Scientist: The target is a phosphomevalonate dehydratase small subunit-like domain-containing protein from Bacillota, possibly just one domain of it.

Its sequence is: MKKIRIKGRSEFPGCVQAEAIVSRKPLEGFTNCNFVHGYTTERNHPLFKVCYTDKVLVYPYPRGSGGFVYYGLGAKPAAFVHTESCPLTVNCAMTGRIPSMTDFEMDPLDYIETGDIVLVNADEGYIEITKRNQEVTI

The starting minibinder, 82 residues long, is: SLNMKIKKIEKKLNEMEGRSEVSLEELVDALREIVRLMKKADDEEYEILKKPLMLLEKIVAKQPGITIEDVIKAYIEREANE

Folding the sequences together gives this model.
């Protein structure tokens, strides 16, 4: 399997590898979120009822002022890969003590699909992507 | 029943809201009870339990030097040390 490495900026330290789930839409952390069981209840969301527990959550940013602090109360992602940076991304990761990265040199959304295995090394400042299979279109 | 337990925690939170000073330990205890109930709740009951959580946030906002983030961090540390 070919691995792809992308450098980025650490938001909270840690090193973890898990299956990725990907969303091009931001997630709300209080409204439309079951943060104890780890899924969004936003009906039109790409991750509607998809459990994020122990996954590498690849998405733009948390929406809502402080709502994402609740990730730490029960079910939480294994790591965050924030494809955009905003003031909330750091606070979200710190409260839950979740390894987190942002400000990547190449857009993770161009390389990561749901089901890929992603190593998030926030201690060293890179992610490493192992494609789930060879069916990725050219 | 869950409805009775929700009313009980709401009563306790209303009493806390009436006080001029509430300790971090009391705030964490209340959060822990809310989360415990949320873990057992179905989707409809879970949404009802957001009401006591919102009341807890209001109480925390009145406490100088304490944020909801502080309460959540203390809760996480307590659960990790159980």
């Amino acid at each position: 399997m070919k691995k792809i490495r992308i450098k980025g900026r650490s938001e909270f330290p840690g090193c973890v590898q898990a299956e990725a789930i990907v969303s091009r839409k931001p997630l709300e952390g209080f409204t439309n979120c079951n943060f104890v069981h780890g899924y969004t209840t936003e009906r039109n969301h790409p991750l509607f009822k998809v459990c994020y527990t122990d996954k590498v959550l690849v998405y733009p940013y948390p929406r809502g002022s402080g709502g994402f602090v609740y990730y730490g109360l029960g079910a939480k992602p294994a790591a965050f890969v924030h494809t955009e940076s905003c003031p909330l991304t750091v606070n979200c990761a710190m409260t839950g003590r979740i390894p987190s990265m942002t400000d990547f040199e190449m857009d993770p959304l161009d390389y990561i699909e749901t089901g890929d295995i992603v190593l998030v090394n926030a201690d060293e400042g890179y992610i490493e992507i192992t494609k789930r299979n060879q069916e990725v279109t050219i | 029943s869950l409805n009775m337990k929700i009313k009980k925690i709401e009563k306790k939170l209303n009493e806390m809201e009436g006080r001029s000073e509430v300790s971090l330990e009391e705030l964490v205890d209340a959060l822990r009870e809310i989360v415990r109930l949320m873990k057992k709740a179905d989707d409809e009951e879970y949404e009802i339990l957001k009401k006591p959580l919102m009341l807890l946030e209001k109480i925390v906002a009145k406490q100088p030097g304490i944020t909801i983030e502080d309460v959540i961090k203390a809760y996480i540390e307590r659960e990790a040390n159980e």

What is the site like?

Colleague: It combines a target loop carrying Phe30, Phe35 and Val36 with a helical patch of Val69, Tyr70 and Leu73. The binder faces it with helices 2, 3 and 4. However plausible they seem, these structures and binding effects are all predictions, not measurements. Each step starts from the best design so far, the template, and is compared with it.

Scientist: Binder Met54, in helix 3, rests against target Phe30. What does M54Q do?

Colleague: Predicted binding is about the same, so the template stays. Glutamine still meets Phe30, which suggests a fairly long polar side chain can cover that ring too.

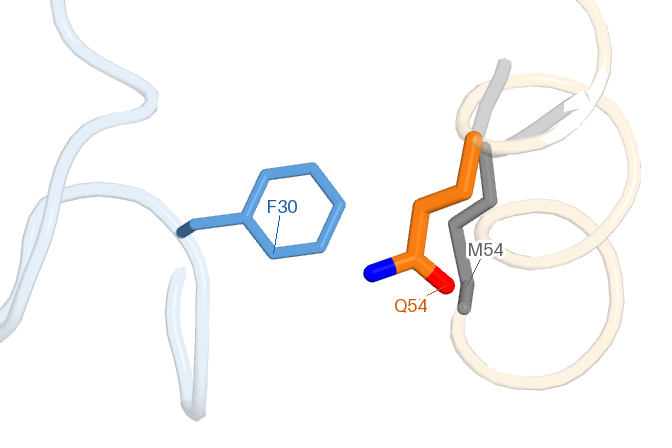
M54Q beside target Phe30, with the old side chain gray, the new one orange and the target blue. In every panel, a dashed line is a polar contact in that particular model; some don't hold up in repeat predictions, and the text doesn't count them.

Scientist: What about D43A, L53Y and M54L in helix 3? Asp43 hydrogen-bonds to target Tyr39 and forms a salt bridge with Lys49. Leu53 touches target Phe35 and Tyr70, and Met54 touches Phe30.

Colleague: The combination underperforms in silico and is dropped. It has no reliable placement on the target. Tyrosine may be too bulky for leucine's space, but the substitutions' effects can't be separated.

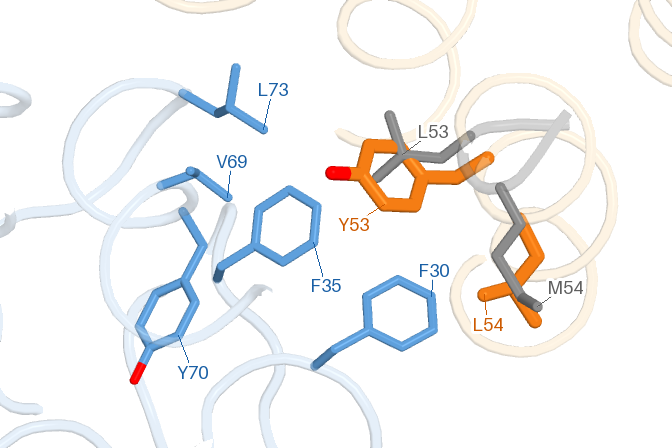
L53Y and M54L with target Phe30, Phe35, Val69, Tyr70 and Leu73.

Scientist: Take Y46F, L53D and E69K. In helix 3, Tyr46 contacts target Asn34, Phe35 and Val36 and hydrogen-bonds to Phe35's backbone, while Leu53 meets Phe35 and Tyr70. Glu69, in helix 4, touches target Val69.

Colleague: This variant is predicted to bind far more weakly, and the template stands. Its position is uncertain. Burying aspartate's charge against aromatic rings is a plausible cost, though the other substitutions could contribute.

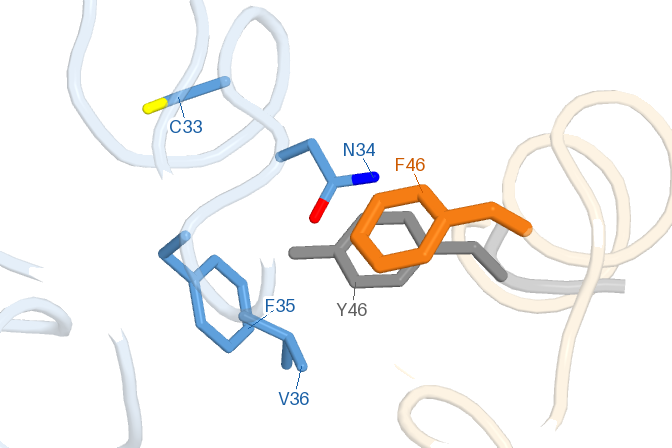
Y46F with target Cys33, Asn34, Phe35 and Val36.

Scientist: And D43S alone, replacing the aspartate that bonds to target Tyr39 and Lys49?

Colleague: It comes out level in silico and isn't kept. Serine makes no lasting contact, while binder Ile76 picks up target Gly96. The salt bridge appears dispensable, perhaps because water competes for such charges.

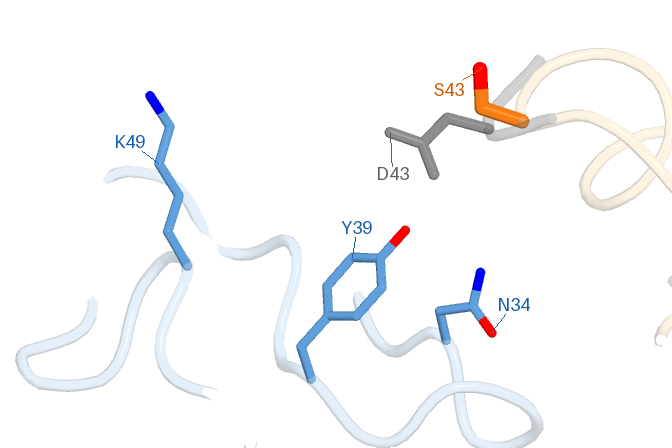
D43S with target Asn34, Tyr39 and Lys49.

Scientist: Glu57, in helix 3, lies against target Tyr70 and hydrogen-bonds to it. How does E57I fare?

Colleague: Computed binding hardly moves, leaving the template as it is. Isoleucine touches Tyr70 without the hydrogen bond. Binder Leu53 loses Tyr70, and binder Glu69 gains a hydrogen bond to target Asn91, so gains and losses may cancel.

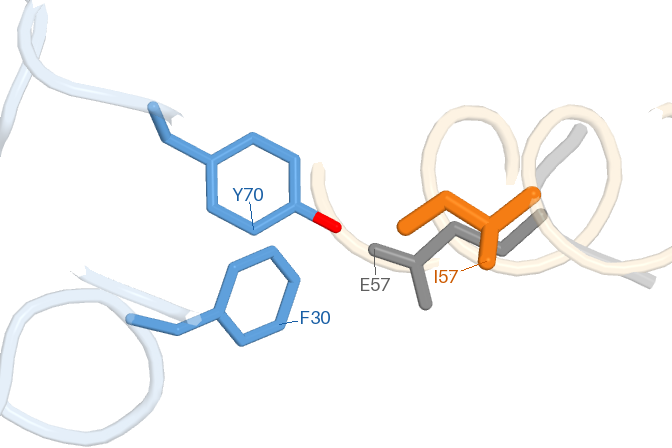
E57I with target Phe30 and Tyr70.

Scientist: Consider Y46K, L53K and I76T. Tyr46 lies along target Asn34 to Val36, Leu53 meets Phe35 and Tyr70, and Ile76, in helix 4, covers target Gly72.

Colleague: Together they underperform by a wide margin in silico and are discarded. No dependable bound arrangement emerges. All three make the binder's face more polar, which probably suits this largely hydrophobic site poorly.

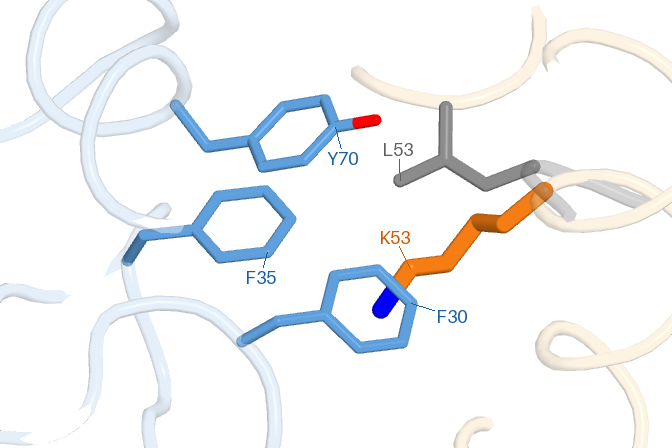
L53K, with the variant laid onto the template's pose, near target Phe30, Phe35 and Tyr70.

Scientist: Ala41 sits in a binder loop with no stable target contact. What happens with A41L?

Colleague: It roughly ties with the template in silico and isn't adopted. Leucine grazes target His37, and the binder shifts. Its Met38 gains target Asn34, its Tyr46 trades Asn34 for target Thr41 and Lys49, and its Asp43 loses the bonds to Tyr39 and Lys49. Again those bonds look optional.

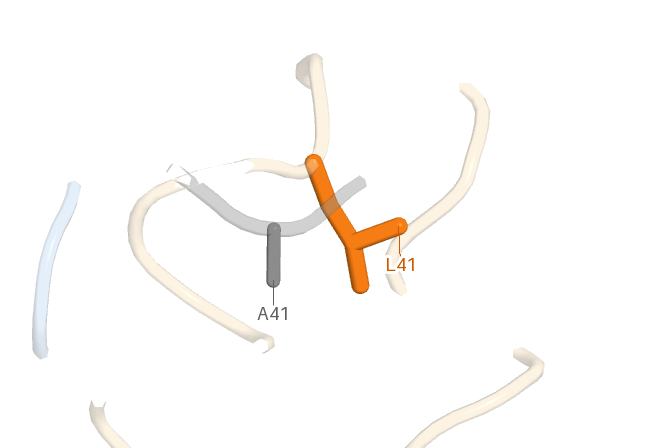
A41L, with no target residue near enough to be drawn.

Scientist: How about K39E, K50Y and E57F? Lys39, in helix 2, touches target Val36. Lys50, in helix 3, lies on target Phe30 and hydrogen-bonds to the backbone of Phe30 and Cys33. Glu57 bonds to target Tyr70.

Colleague: Much weaker binding is predicted, so the template holds. The contacts can't be assigned reliably. Losing lysine's amino group, a good partner for backbone carbonyls, may matter, but this step doesn't isolate it.

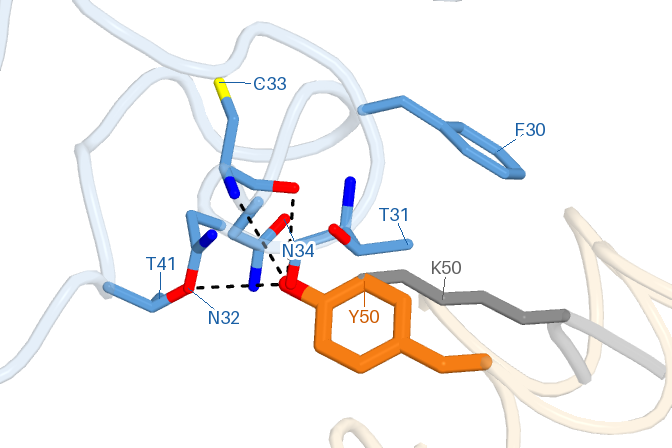
K50Y with target Phe30 through Asn34, and Thr41.

Scientist: Leu31, in helix 2, meets target Leu73. What comes of L31W?

Colleague: It is predicted to bind more weakly and is set aside. The binder has no convincing placement, possibly because tryptophan is too large to fit beside Leu73.

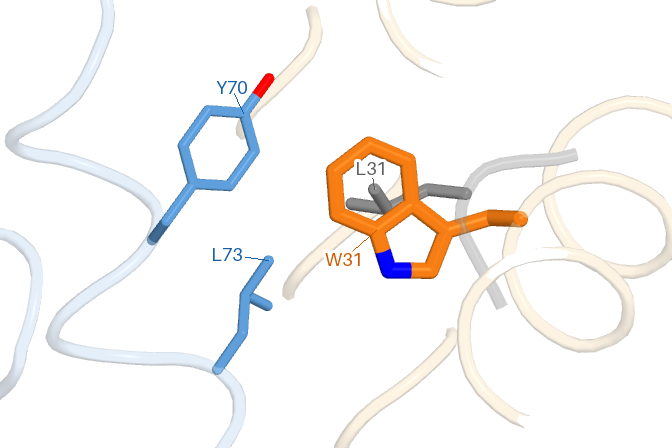
L31W with target Tyr70 and Leu73.

Scientist: Suppose L31D, Y46L and I72M come together. Leu31 touches target Leu73, Tyr46 lines the target loop, and Ile72, in helix 4, contacts target Val69, Tyr70 and Leu73.

Colleague: In silico, that set underperforms heavily and goes no further. With no trustworthy pose, I can only suspect the charge beside Leu73, the lost ring at 46 or altered packing at 72.

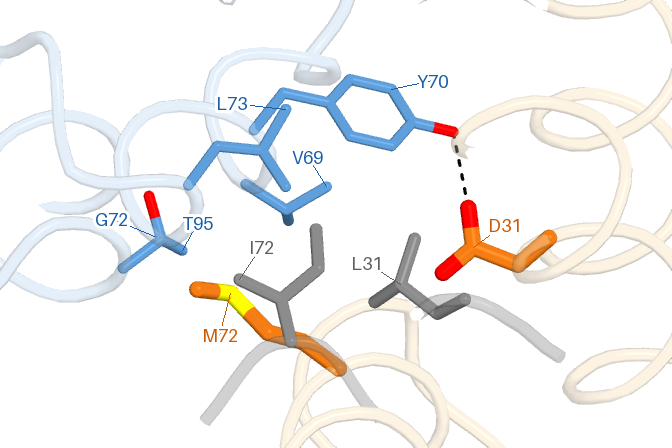
I72M and L31D with target Val69, Tyr70, Gly72, Leu73 and Thr95.

Scientist: And K39M, L53Q and E69D? On the target, Lys39 reaches Val36, Leu53 reaches Phe35 and Tyr70, and Glu69 reaches Val69.

Colleague: The prediction is weaker binding, so the template remains. How this variant sits is unclear. Polar glutamine may serve the aromatic patch poorly, though it isn't tested alone.

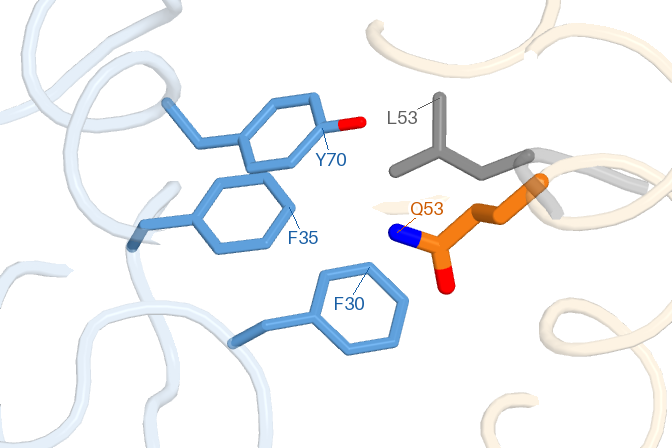
L53Q, with the variant overlaid on the template's pose, near target Phe30, Phe35 and Tyr70.

Scientist: What does E57Q do to the glutamate that bonds to target Tyr70?

Colleague: Predicted affinity is essentially unchanged, and glutamate stays. Glutamine keeps both the packing and the hydrogen bond. Since isoleucine is tolerated too, neither the charge nor the bond seems essential.

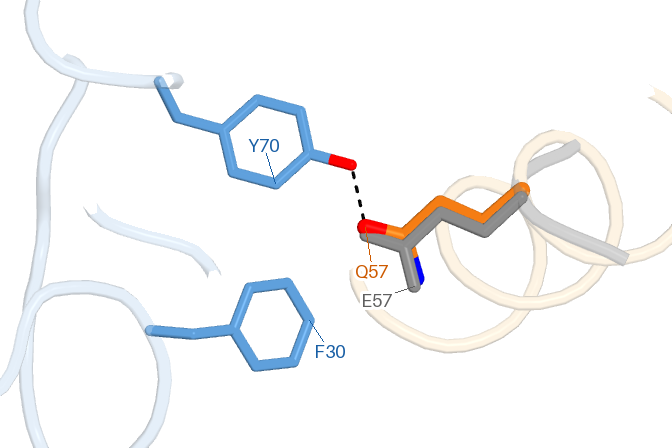
E57Q with target Phe30 and Tyr70.

Scientist: What about L53K by itself, where leucine meets target Phe35 and Tyr70?

Colleague: It underperforms in silico and is rejected. No clear binding mode is found. This isolates position 53 and suggests those rings prefer a medium-sized hydrophobic partner, consistent with the combinations containing tyrosine, aspartate or glutamine there.

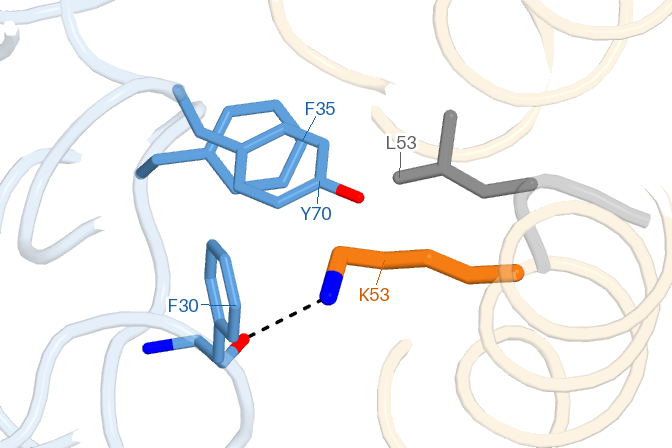
L53K with target Phe30, Phe35 and Tyr70.

Scientist: And L31I, at the leucine touching target Leu73?

Colleague: The two designs are comparable in silico, so leucine stays. Isoleucine preserves the contact, presumably because, unlike tryptophan, it matches leucine's size.

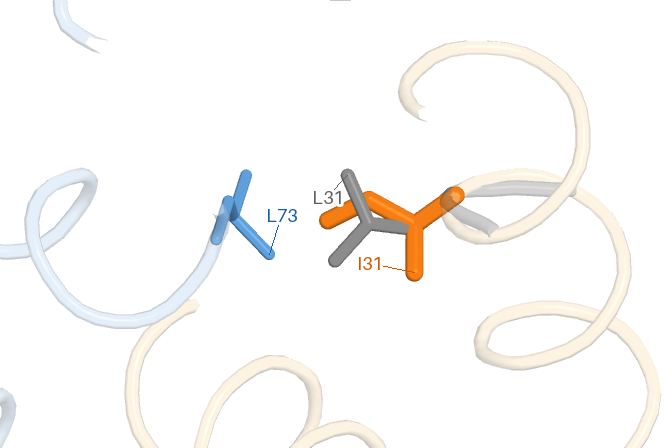
L31I with target Leu73.

Scientist: Take N14E in helix 1, with K73D and A80Q in helix 4. None of the old residues holds a steady contact with the target.

Colleague: This design is predicted to bind far more tightly and becomes the template, with all three substitutions. Binder Asp73 just brushes target Arg97, while Glu14 and Gln80 make no lasting contact. Swapping a positive charge for a negative one near arginine could help, but so slight a contact doesn't explain so large a gain, and no single substitution can take the credit.

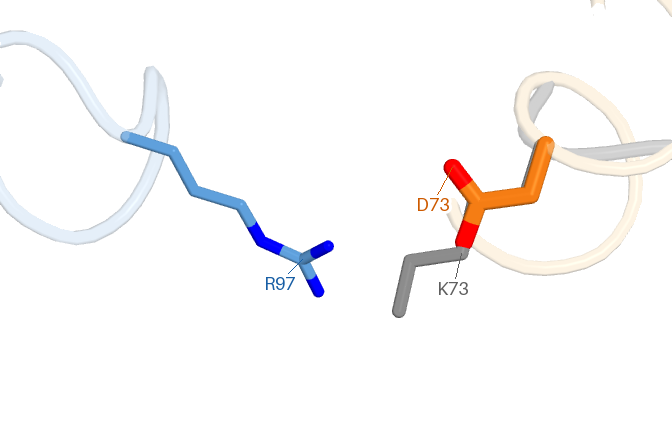
K73D near target Arg97, with the old binder laid onto the new pose.

Scientist: In this template, Tyr46 touches target Asn34 and Val36 and hydrogen-bonds to the backbone of Cys33 and Phe35. How does Y46F do alone?

Colleague: It outperforms the template in silico and replaces it. Phenylalanine gives up the hydrogen bonds and nestles against Asn34, Phe35 and Val36. Perhaps those bonds don't repay the cost of taking the hydroxyl out of water. The earlier setback involving Y46F therefore more likely reflects its companions, although the template differs.

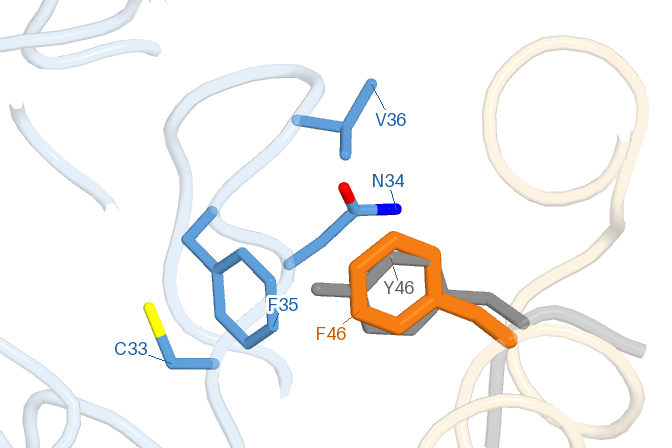
Y46F with target Cys33, Asn34, Phe35 and Val36.

Scientist: Met38, in helix 2, lies against target Phe35 and Val36. What follows from M38I?

Colleague: Predicted binding is far weaker, so methionine stays. Isoleucine keeps Val36 and makes a backbone hydrogen bond to target His37, but misses Phe35. Binder Phe46 loses Phe35 and Val36, and binder Lys50 loses its bond to Phe30's backbone. New contacts from binder Leu31, Lys39 and Phe46 to target Leu73, Val36 and Cys33, respectively, apparently don't compensate. A shorter, branched side chain probably unsettles the fit along the loop.

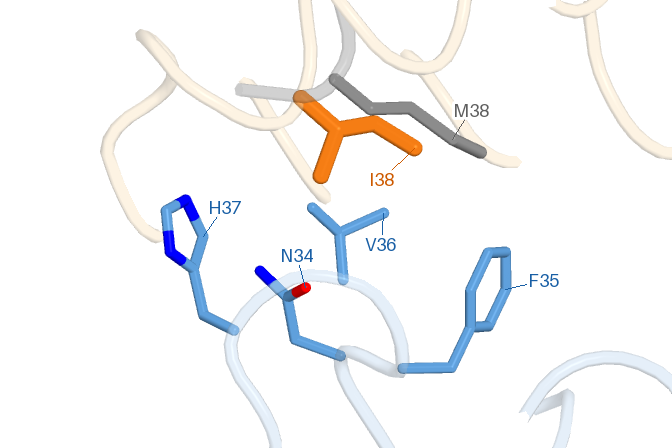
M38I with target Asn34, Phe35, Val36 and His37.

Scientist: What about F46I, E47D and K50Y in helix 3? Phe46 covers target Asn34 to Val36, Glu47 skims target Asn32, Cys33 and Thr41, and Lys50 bonds to the backbone of target Phe30 and Cys33.

Colleague: They underperform greatly in silico and aren't kept. Ile46 retains only Asn34, and Asp47 just grazes Thr41. Tyr50 rests on target Phe30 and Thr31 and bonds to the backbone of Asn32 and Cys33. Binder Lys39, Asp43 and Leu53 add packing with target Val36, Lys49 and Phe30, respectively. Losing the ring at 46 may outweigh all that, though the effects are entangled.

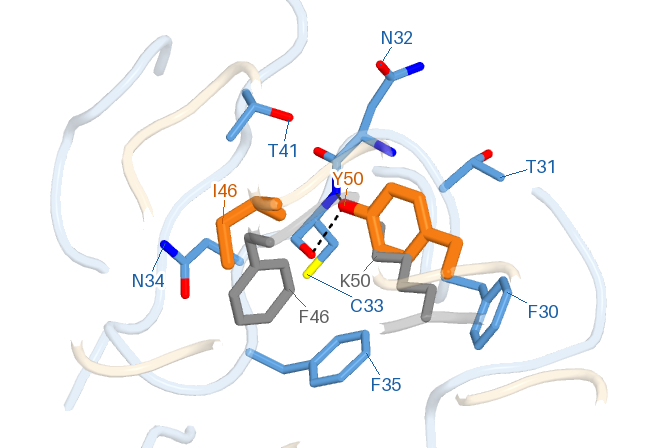
K50Y and F46I with target Phe30 through Phe35, and Thr41.

Scientist: Which design is best overall?

Colleague: The one carrying N14E, Y46F, K73D and A80Q, which far outperforms the start in silico. Its interface is confidently predicted and includes a salt bridge from binder Asp73 to target Arg97.

Its sequence is: SLNMKIKKIEKKLEEMEGRSEVSLEELVDALREIVRLMKKADDEEFEILKKPLMLLEKIVAKQPGITIEDVIDAYIEREQNE

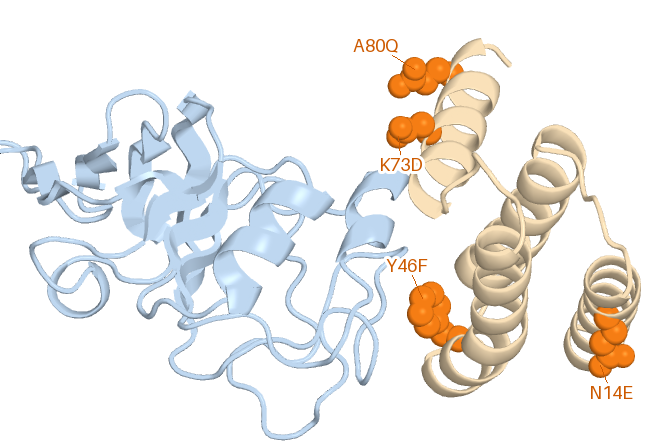
The final complex, with the target pale blue, the binder pale orange and side chains that differ from the start as orange spheres.

Scientist: So what does this target want from a binder?

Colleague: The predictions favor closely fitted hydrophobic side chains around target Phe35: flexible methionine at binder position 38, phenylalanine at 46 and leucine at 53. The favored design also has Lys50 bonding to the target loop's backbone, Asp73 facing target Arg97, and Val35, Ile68, Ile72, Tyr75 and Ile76 of the binder covering the helical patch, though none of these is tested alone. Binder positions 41, 43, 54 and 57 look more tolerant. The predictions argue against a bulky ring at 31, isoleucine at 38, charge at 53 and, from combinations only, losing the aromatic ring at 46 or putting tyrosine at 50.